A tryptophan on a helix of RsfS, the bacterial ribosomal silencing factor, sat among leucines beside a largely hydrophobic face of strands. This was the site for a 126-residue nanobody. Every structure and every effect on binding described here came from computation, with no experiment behind it.

Target: MTVRLSAEHKARQAAQAALEKTAMDVMVLDVQRLSSVTDYFLVCSGKSTTHVQTISEAIREGLKAQGVRPLHAEGVAESGWVLLDYGDVLVHIFLEDTRLYYALERLWGDAPTLSLEA

Starting nanobody: QVQLQESGGGLVQAGGSLRLSCAASGNILKLIIAGWYRQAPGKERELVASIVITGVALYADSVKGRFTISRDNAKNTVYLQMNSLKPEDTAVYYCAAIIQLRPEGDYDYPKIKLYWGQGTQVTVSS

A model of the two together, with the target as the first chain:
């Protein structure tokens, strides 16, 4: 038995960190049935590039406090998109665009979402 | 100004193979997420496969083990290799992608938009 954070725990912690920084449209998708390597996608957005950066930092610091660091990161807040790859959790942070949320639902709508209520 | 063009569809016997291509052209900085979707007559459109820029791929249960999605970032092209085709795979296949556009002039940051292709017919005869 390995004592480490589960993928769901990491996804929920990342989502909580995003919500604490008022990230918009926070969504955790369970992609375990759709992917062989990643268990969850976290998707959210910020209102500005500065807000996207703040959300990204909050997620990184929240997971770092529990000993979890990303395997890979891509994009920068100034480009309107940041990706944090934790292996079993993949985080997408987008600059606000209501049409983009609609697009993501259409692309991945077959994946169940996790409830984020306490 | 971005266009997605599908190719590679056609008629094939059950058990056969096809390879679909989706070439993105235009003012493209990055192809962030791409996927293949299909719609059979009288049915709703469904996800077939999707791929993220990191190479992580998602597959519908109905195609796992038979279909492989891949991407060539240098060519802004996404592929769907379809093996062991069945009559129930008959549908119009659509490419879709979330694309980051190159900034121009006074543009503060790249826009990110969803694009759909026109579709390509795949018909699998028994």

Numbering runs sequentially along each chain, not by an antibody scheme. At the start, the nanobody's CDR1 touched the target's W81, H92 and W108, CDR2 lay across the strands and the loop around L34, and CDR3 met the helix carrying L107. This design was the first reference, the best so far against which a trial was compared.

The first trial combined K30I, I53V and Y59F, and the predicted result was a large loss. In the binder, CDR1's K30 had grazed the target's E74 and W81, while in CDR2, I53 had rested on W81 and Y59 had made a backbone hydrogen bond to L34. The variant had no reliable pose, leaving the cause unclear.

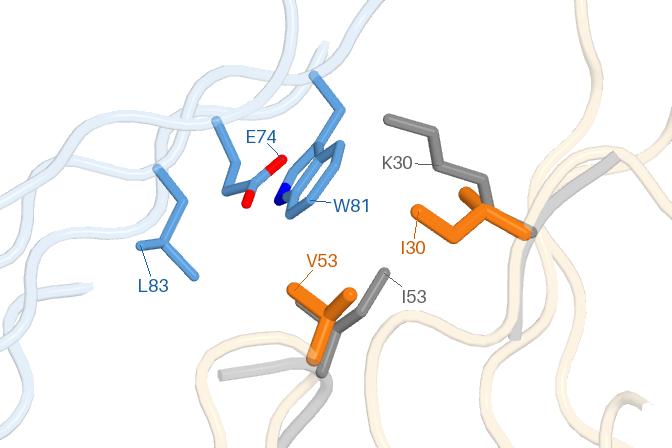
I53V and K30I near the target's E74, W81 and L83, with old side chains gray, new ones orange and target residues blue. These views use one predicted model apiece and draw its polar contacts as dashes; the description keeps to bonds found in a majority of the models.

S50R with L58M left the nanobody a much weaker predicted binder. In CDR2, S50 had hydrogen-bonded to the target's W108, and L58 had nestled among V31, L34, S35, F41 and W108. No convincing complex emerged, perhaps because arginine needs far more room than serine.

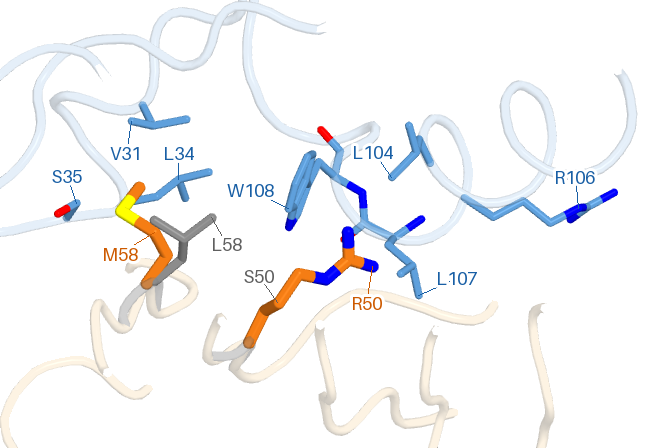
L58M and S50R, overlaid on the earlier pose, near the target's L34, L107 and W108.

Given I32E, I33V and I98L, modelled binding dropped sharply and the pose became uncertain. CDR1's I32 had touched the target's W81, I33 had met H92 and W108, and CDR3's I98 had reached L100, L104 and L107. Putting a charge against W81 was one plausible cost.

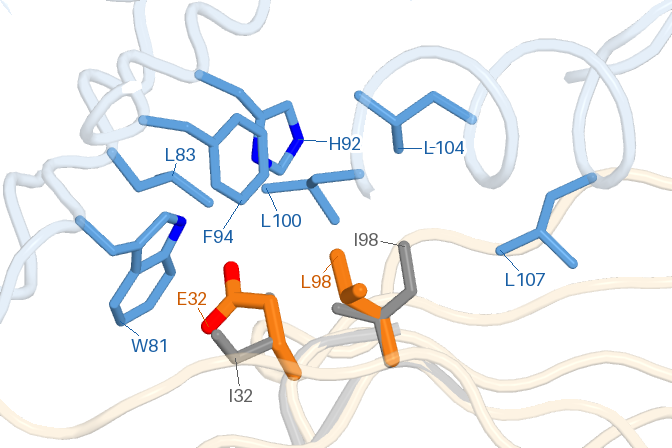
I98L and I32E, overlaid on the earlier pose, near the target's W81, F94 and L107.

As for S50M, V52K and Y109N, the binder was expected to bind far worse, with no dependable pose. These replacements removed the hydroxyl that bonded to the target's W108, put a charge where CDR2 met F41 and L90, and took away a CDR3 ring lying on L95. Any of them could have hurt.

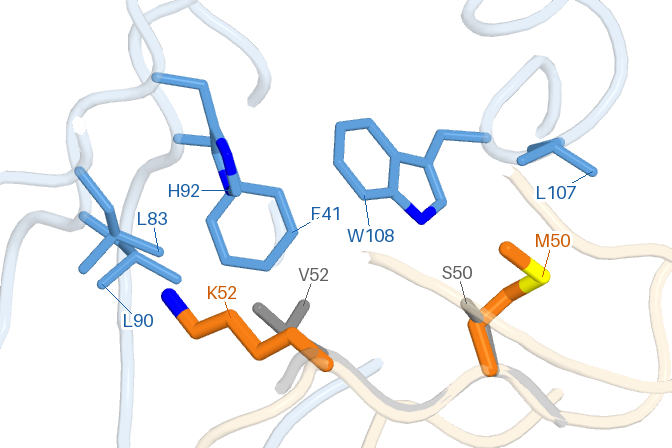
V52K and S50M, overlaid on the earlier pose, near the target's F41, L90 and W108.

With T54I and Y109W, predicted affinity was higher, and this variant became the reference. In CDR2, T54 had touched the target's L83; isoleucine also reached D85 and L90. Nearby, the binder's V52 gained the target's H92, and V56 gained L90. W109 gave up L95 and only brushed E78, so fuller CDR2 packing seemed the likelier explanation.

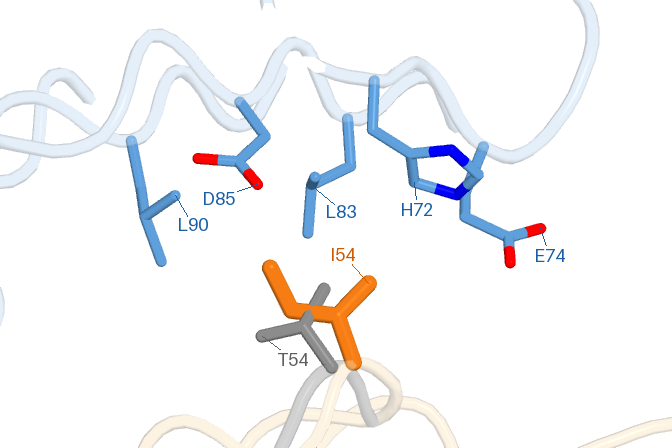
T54I beside the target's L83, D85 and L90.

The trial of I53V, Y59R and L114Y seemed to hurt modelled binding badly. All three positions kept their target partners: W81, the L34 backbone and, for CDR3's 114, A103 and L107. The damage may have been indirect, since the binder's S50 lost its bond to W108 and V52 lost F41.

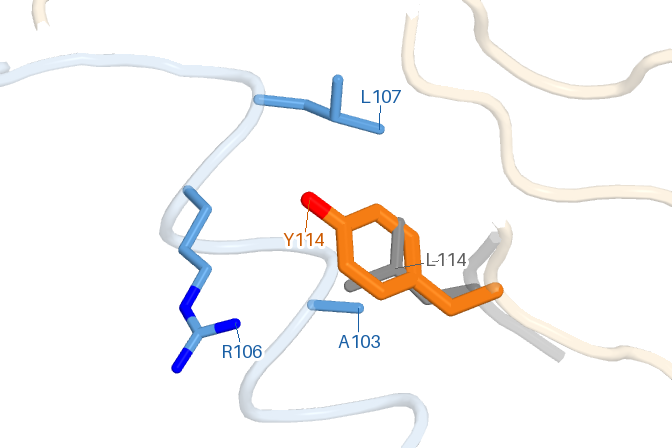
L114Y beside the target's A103, R106 and L107.

For I54N, Y59V and I98L, the computed result was a gain, and all three were carried forward. N54 kept the target's L83 and hydrogen-bonded to D85, a natural partner for an amide. V59 preserved the backbone bond to L34, while L98 kept L104 and exchanged L100 and L107 for F94. The binder's S50 lost its bond to W108 here too, so that loss alone could not explain the previous trial.

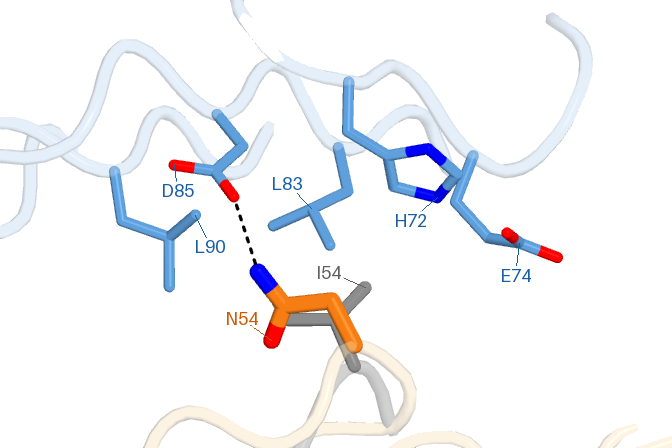
I54N beside the target's L83, D85 and L90.

I33V, S50G and V56A left a far weaker predicted binder that could not be placed reliably. I33 had packed against the target's L107 and W108, S50 had skimmed both, and CDR2's V56 had covered F41 and L90. Shrinking all three may have left the interface too hollow.

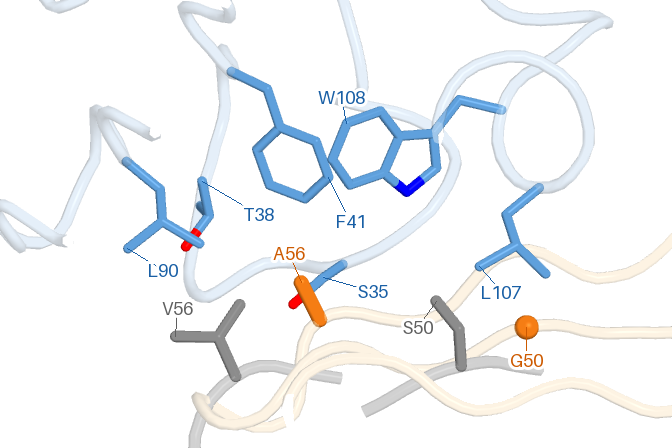
V56A and S50G near the target's F41, L90 and W108.

Given V52A and L98D, expected binding fell steeply, without a trustworthy pose. V52 had sat among the target's F41, L83, L90 and H92, and L98 against F94 and L104. Alanine would fill less space, and aspartate would probably bring an unpaired charge into oily surroundings.

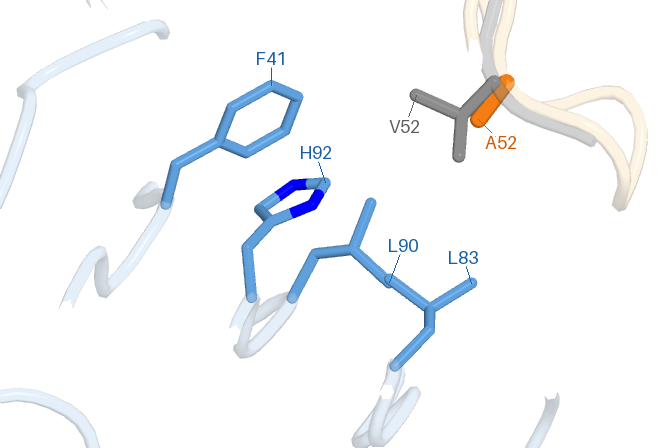
V52A, overlaid on the earlier pose, among the target's F41, L83, L90 and H92.

As for I32L, I33V and W109K, the binder was predicted to bind better, and it became the reference. L32 still met the target's W81, V33 still met L107 and W108, and K109 had no lasting contact. The binder's S50 regained its bond to W108 and framework L47 moved from W108 to D110, although K30 lost a salt bridge to E74. No single replacement could take credit, but I33V, present in two earlier losses, was tolerable in this company.

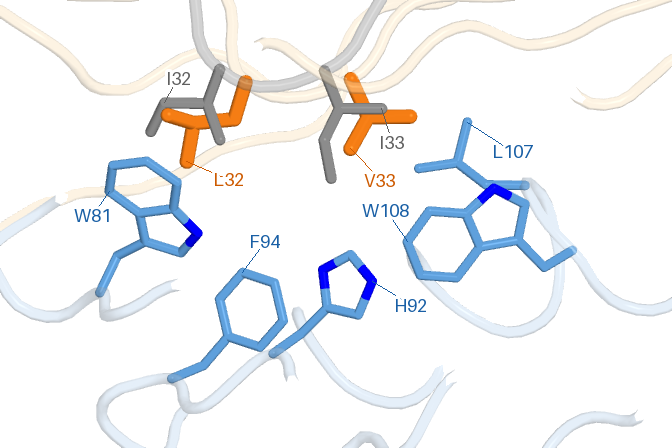
I33V and I32L near the target's W81, L107 and W108.

With V33S and L114F, predicted affinity was much lower and the pose unresolved. V33 had touched the target's L107 and W108, and L114 had lain along A103, R106 and L107. A small polar side chain and a rigid ring may each have fitted this helix poorly.

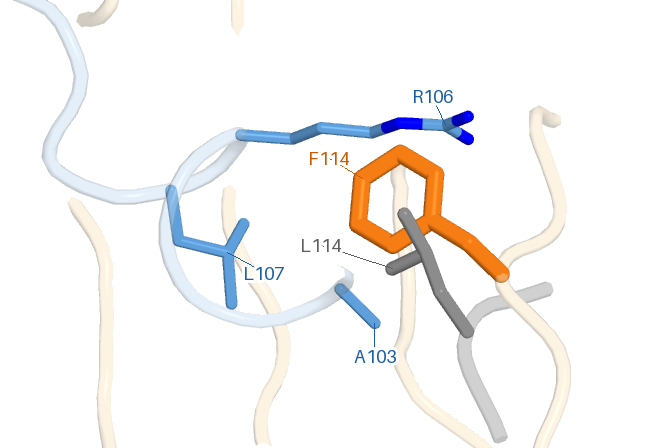
L114F beside the target's A103, R106 and L107.

L32V, N54G and P110I appeared to hurt computed binding severely, leaving no credible pose. L32 had leaned on the target's W81, N54 had bonded to D85, and CDR3's P110 had fitted against S79, G80 and L95. Glycine cannot make that side-chain bond, and losing proline may have loosened the loop.

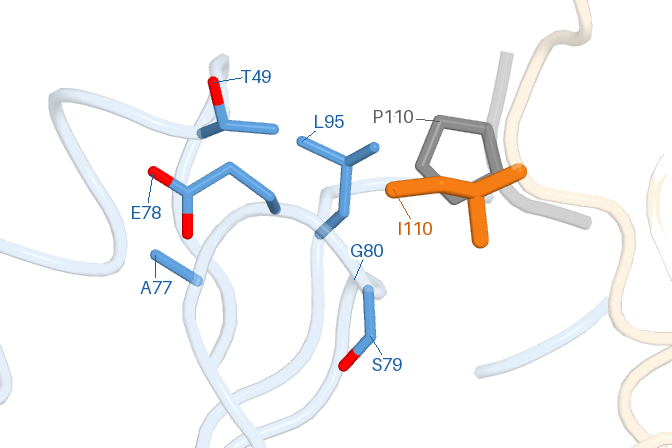
P110I near the target's S79, G80 and L95.

For I53T and L98V, the prediction was a heavy loss, with the binder's placement uncertain. I53 had contacted the target's W81, and L98 had spanned F94, L100 and L107. Both replacements were smaller, suggesting that hydrophobic reach mattered at one position or both.

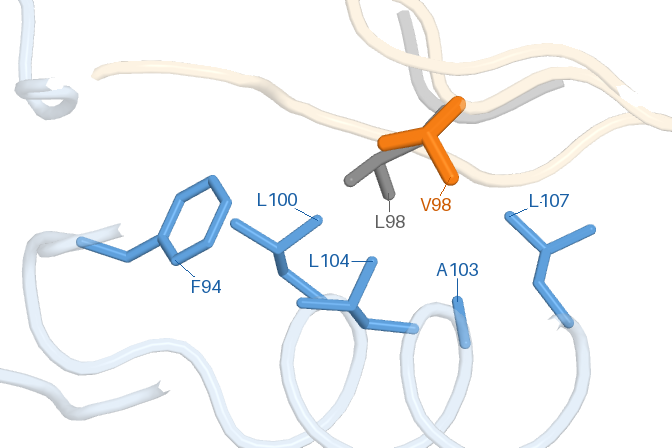
L98V near the target's F94, L100 and L107.

N54F with L58Y made a much poorer predicted binder, lacking a reliable pose. Phenylalanine could not reproduce N54's bond to the target's D85, though isoleucine had managed without it. Tyrosine may have crowded the space L58 occupied among the target's V31, L34, F41 and W108.

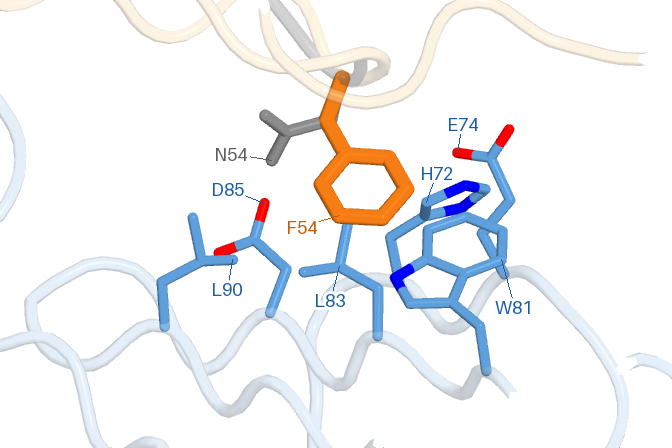
N54F, overlaid on the earlier pose, near the target's W81, L83 and D85.

Given S50G, L58F and V59I, modelled binding dropped a long way, and no clear pose formed. The binder lost the hydroxyl that bonded to the target's W108 and again carried a ring in L58's pocket. Position 59 had bonded to L34 through its backbone, making V59I the least obvious suspect.

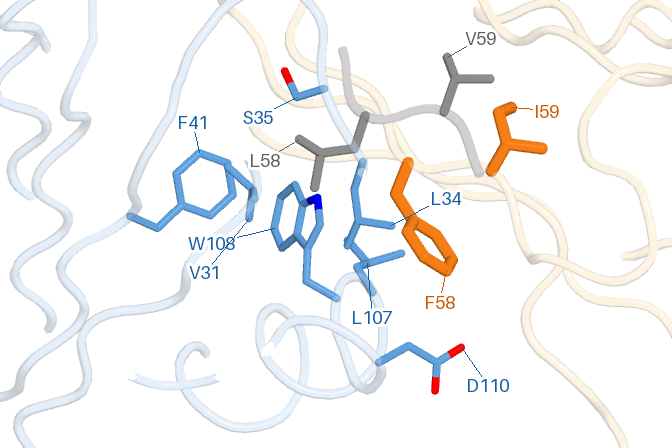
L58F and V59I near the target's L34, F41 and W108.

As for S50N, V59R and L114I, the binder was expected to bind far worse. N50 bonded to the backbone of the target's L107 instead of to W108, R59 kept the L34 backbone bond, and I114 held A103 and L107 but lost R106. The binder's L47, L98 and P110 each shed a contact while L58 gained the target's S35, hinting at a less favorable seating.

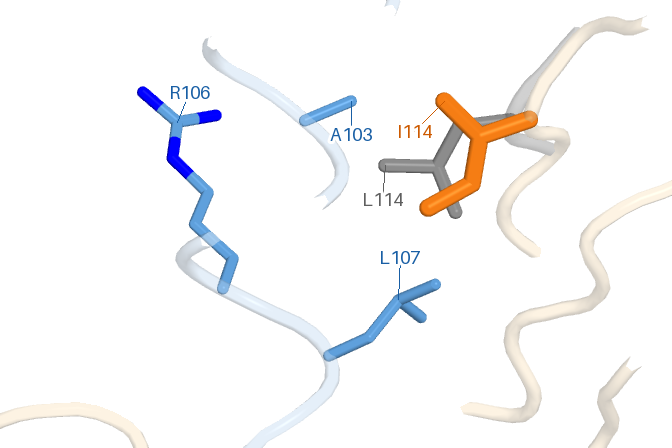
L114I beside the target's A103, R106 and L107.

The best design overall came from the tenth trial and carried I32L, I33V, T54N, Y59V, I98L and Y109K relative to the start. It was predicted to bind far better than the starting nanobody, with a confidently modelled interface.

Final nanobody: QVQLQESGGGLVQAGGSLRLSCAASGNILKLLVAGWYRQAPGKERELVASIVINGVALVADSVKGRFTISRDNAKNTVYLQMNSLKPEDTAVYYCAALIQLRPEGDYDKPKIKLYWGQGTQVTVSS

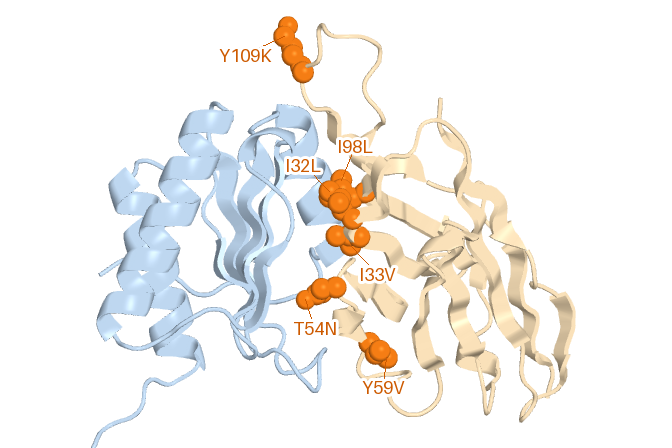
The final complex, with the target pale blue, the binder pale orange and side chains differing from the start as orange spheres.

For this target, the predictions favored aliphatic side chains of moderate size. Binder positions 32 and 53 covered the target's W81, 33 met L107 and W108, 52 and 56 covered F41 and L90, and leucine 58 sat among V31, L34, F41 and W108. In CDR3, leucines 98 and 114 held the helix around L107, with proline 110 against the target's G80 and L95.

The favored polar contacts were binder S50 to the target's W108, N54 to D85, D61 to R33, Q100 to S79, and the backbone of 59 to L34. Position 109 needed no steady contact. Since replacements always came in groups, the warnings remain inferences: the predictions favored keeping serine at 50 and avoiding charges at 32, 52 and 98, rings at 58 and 114, and smaller side chains at 52, 53 and 56.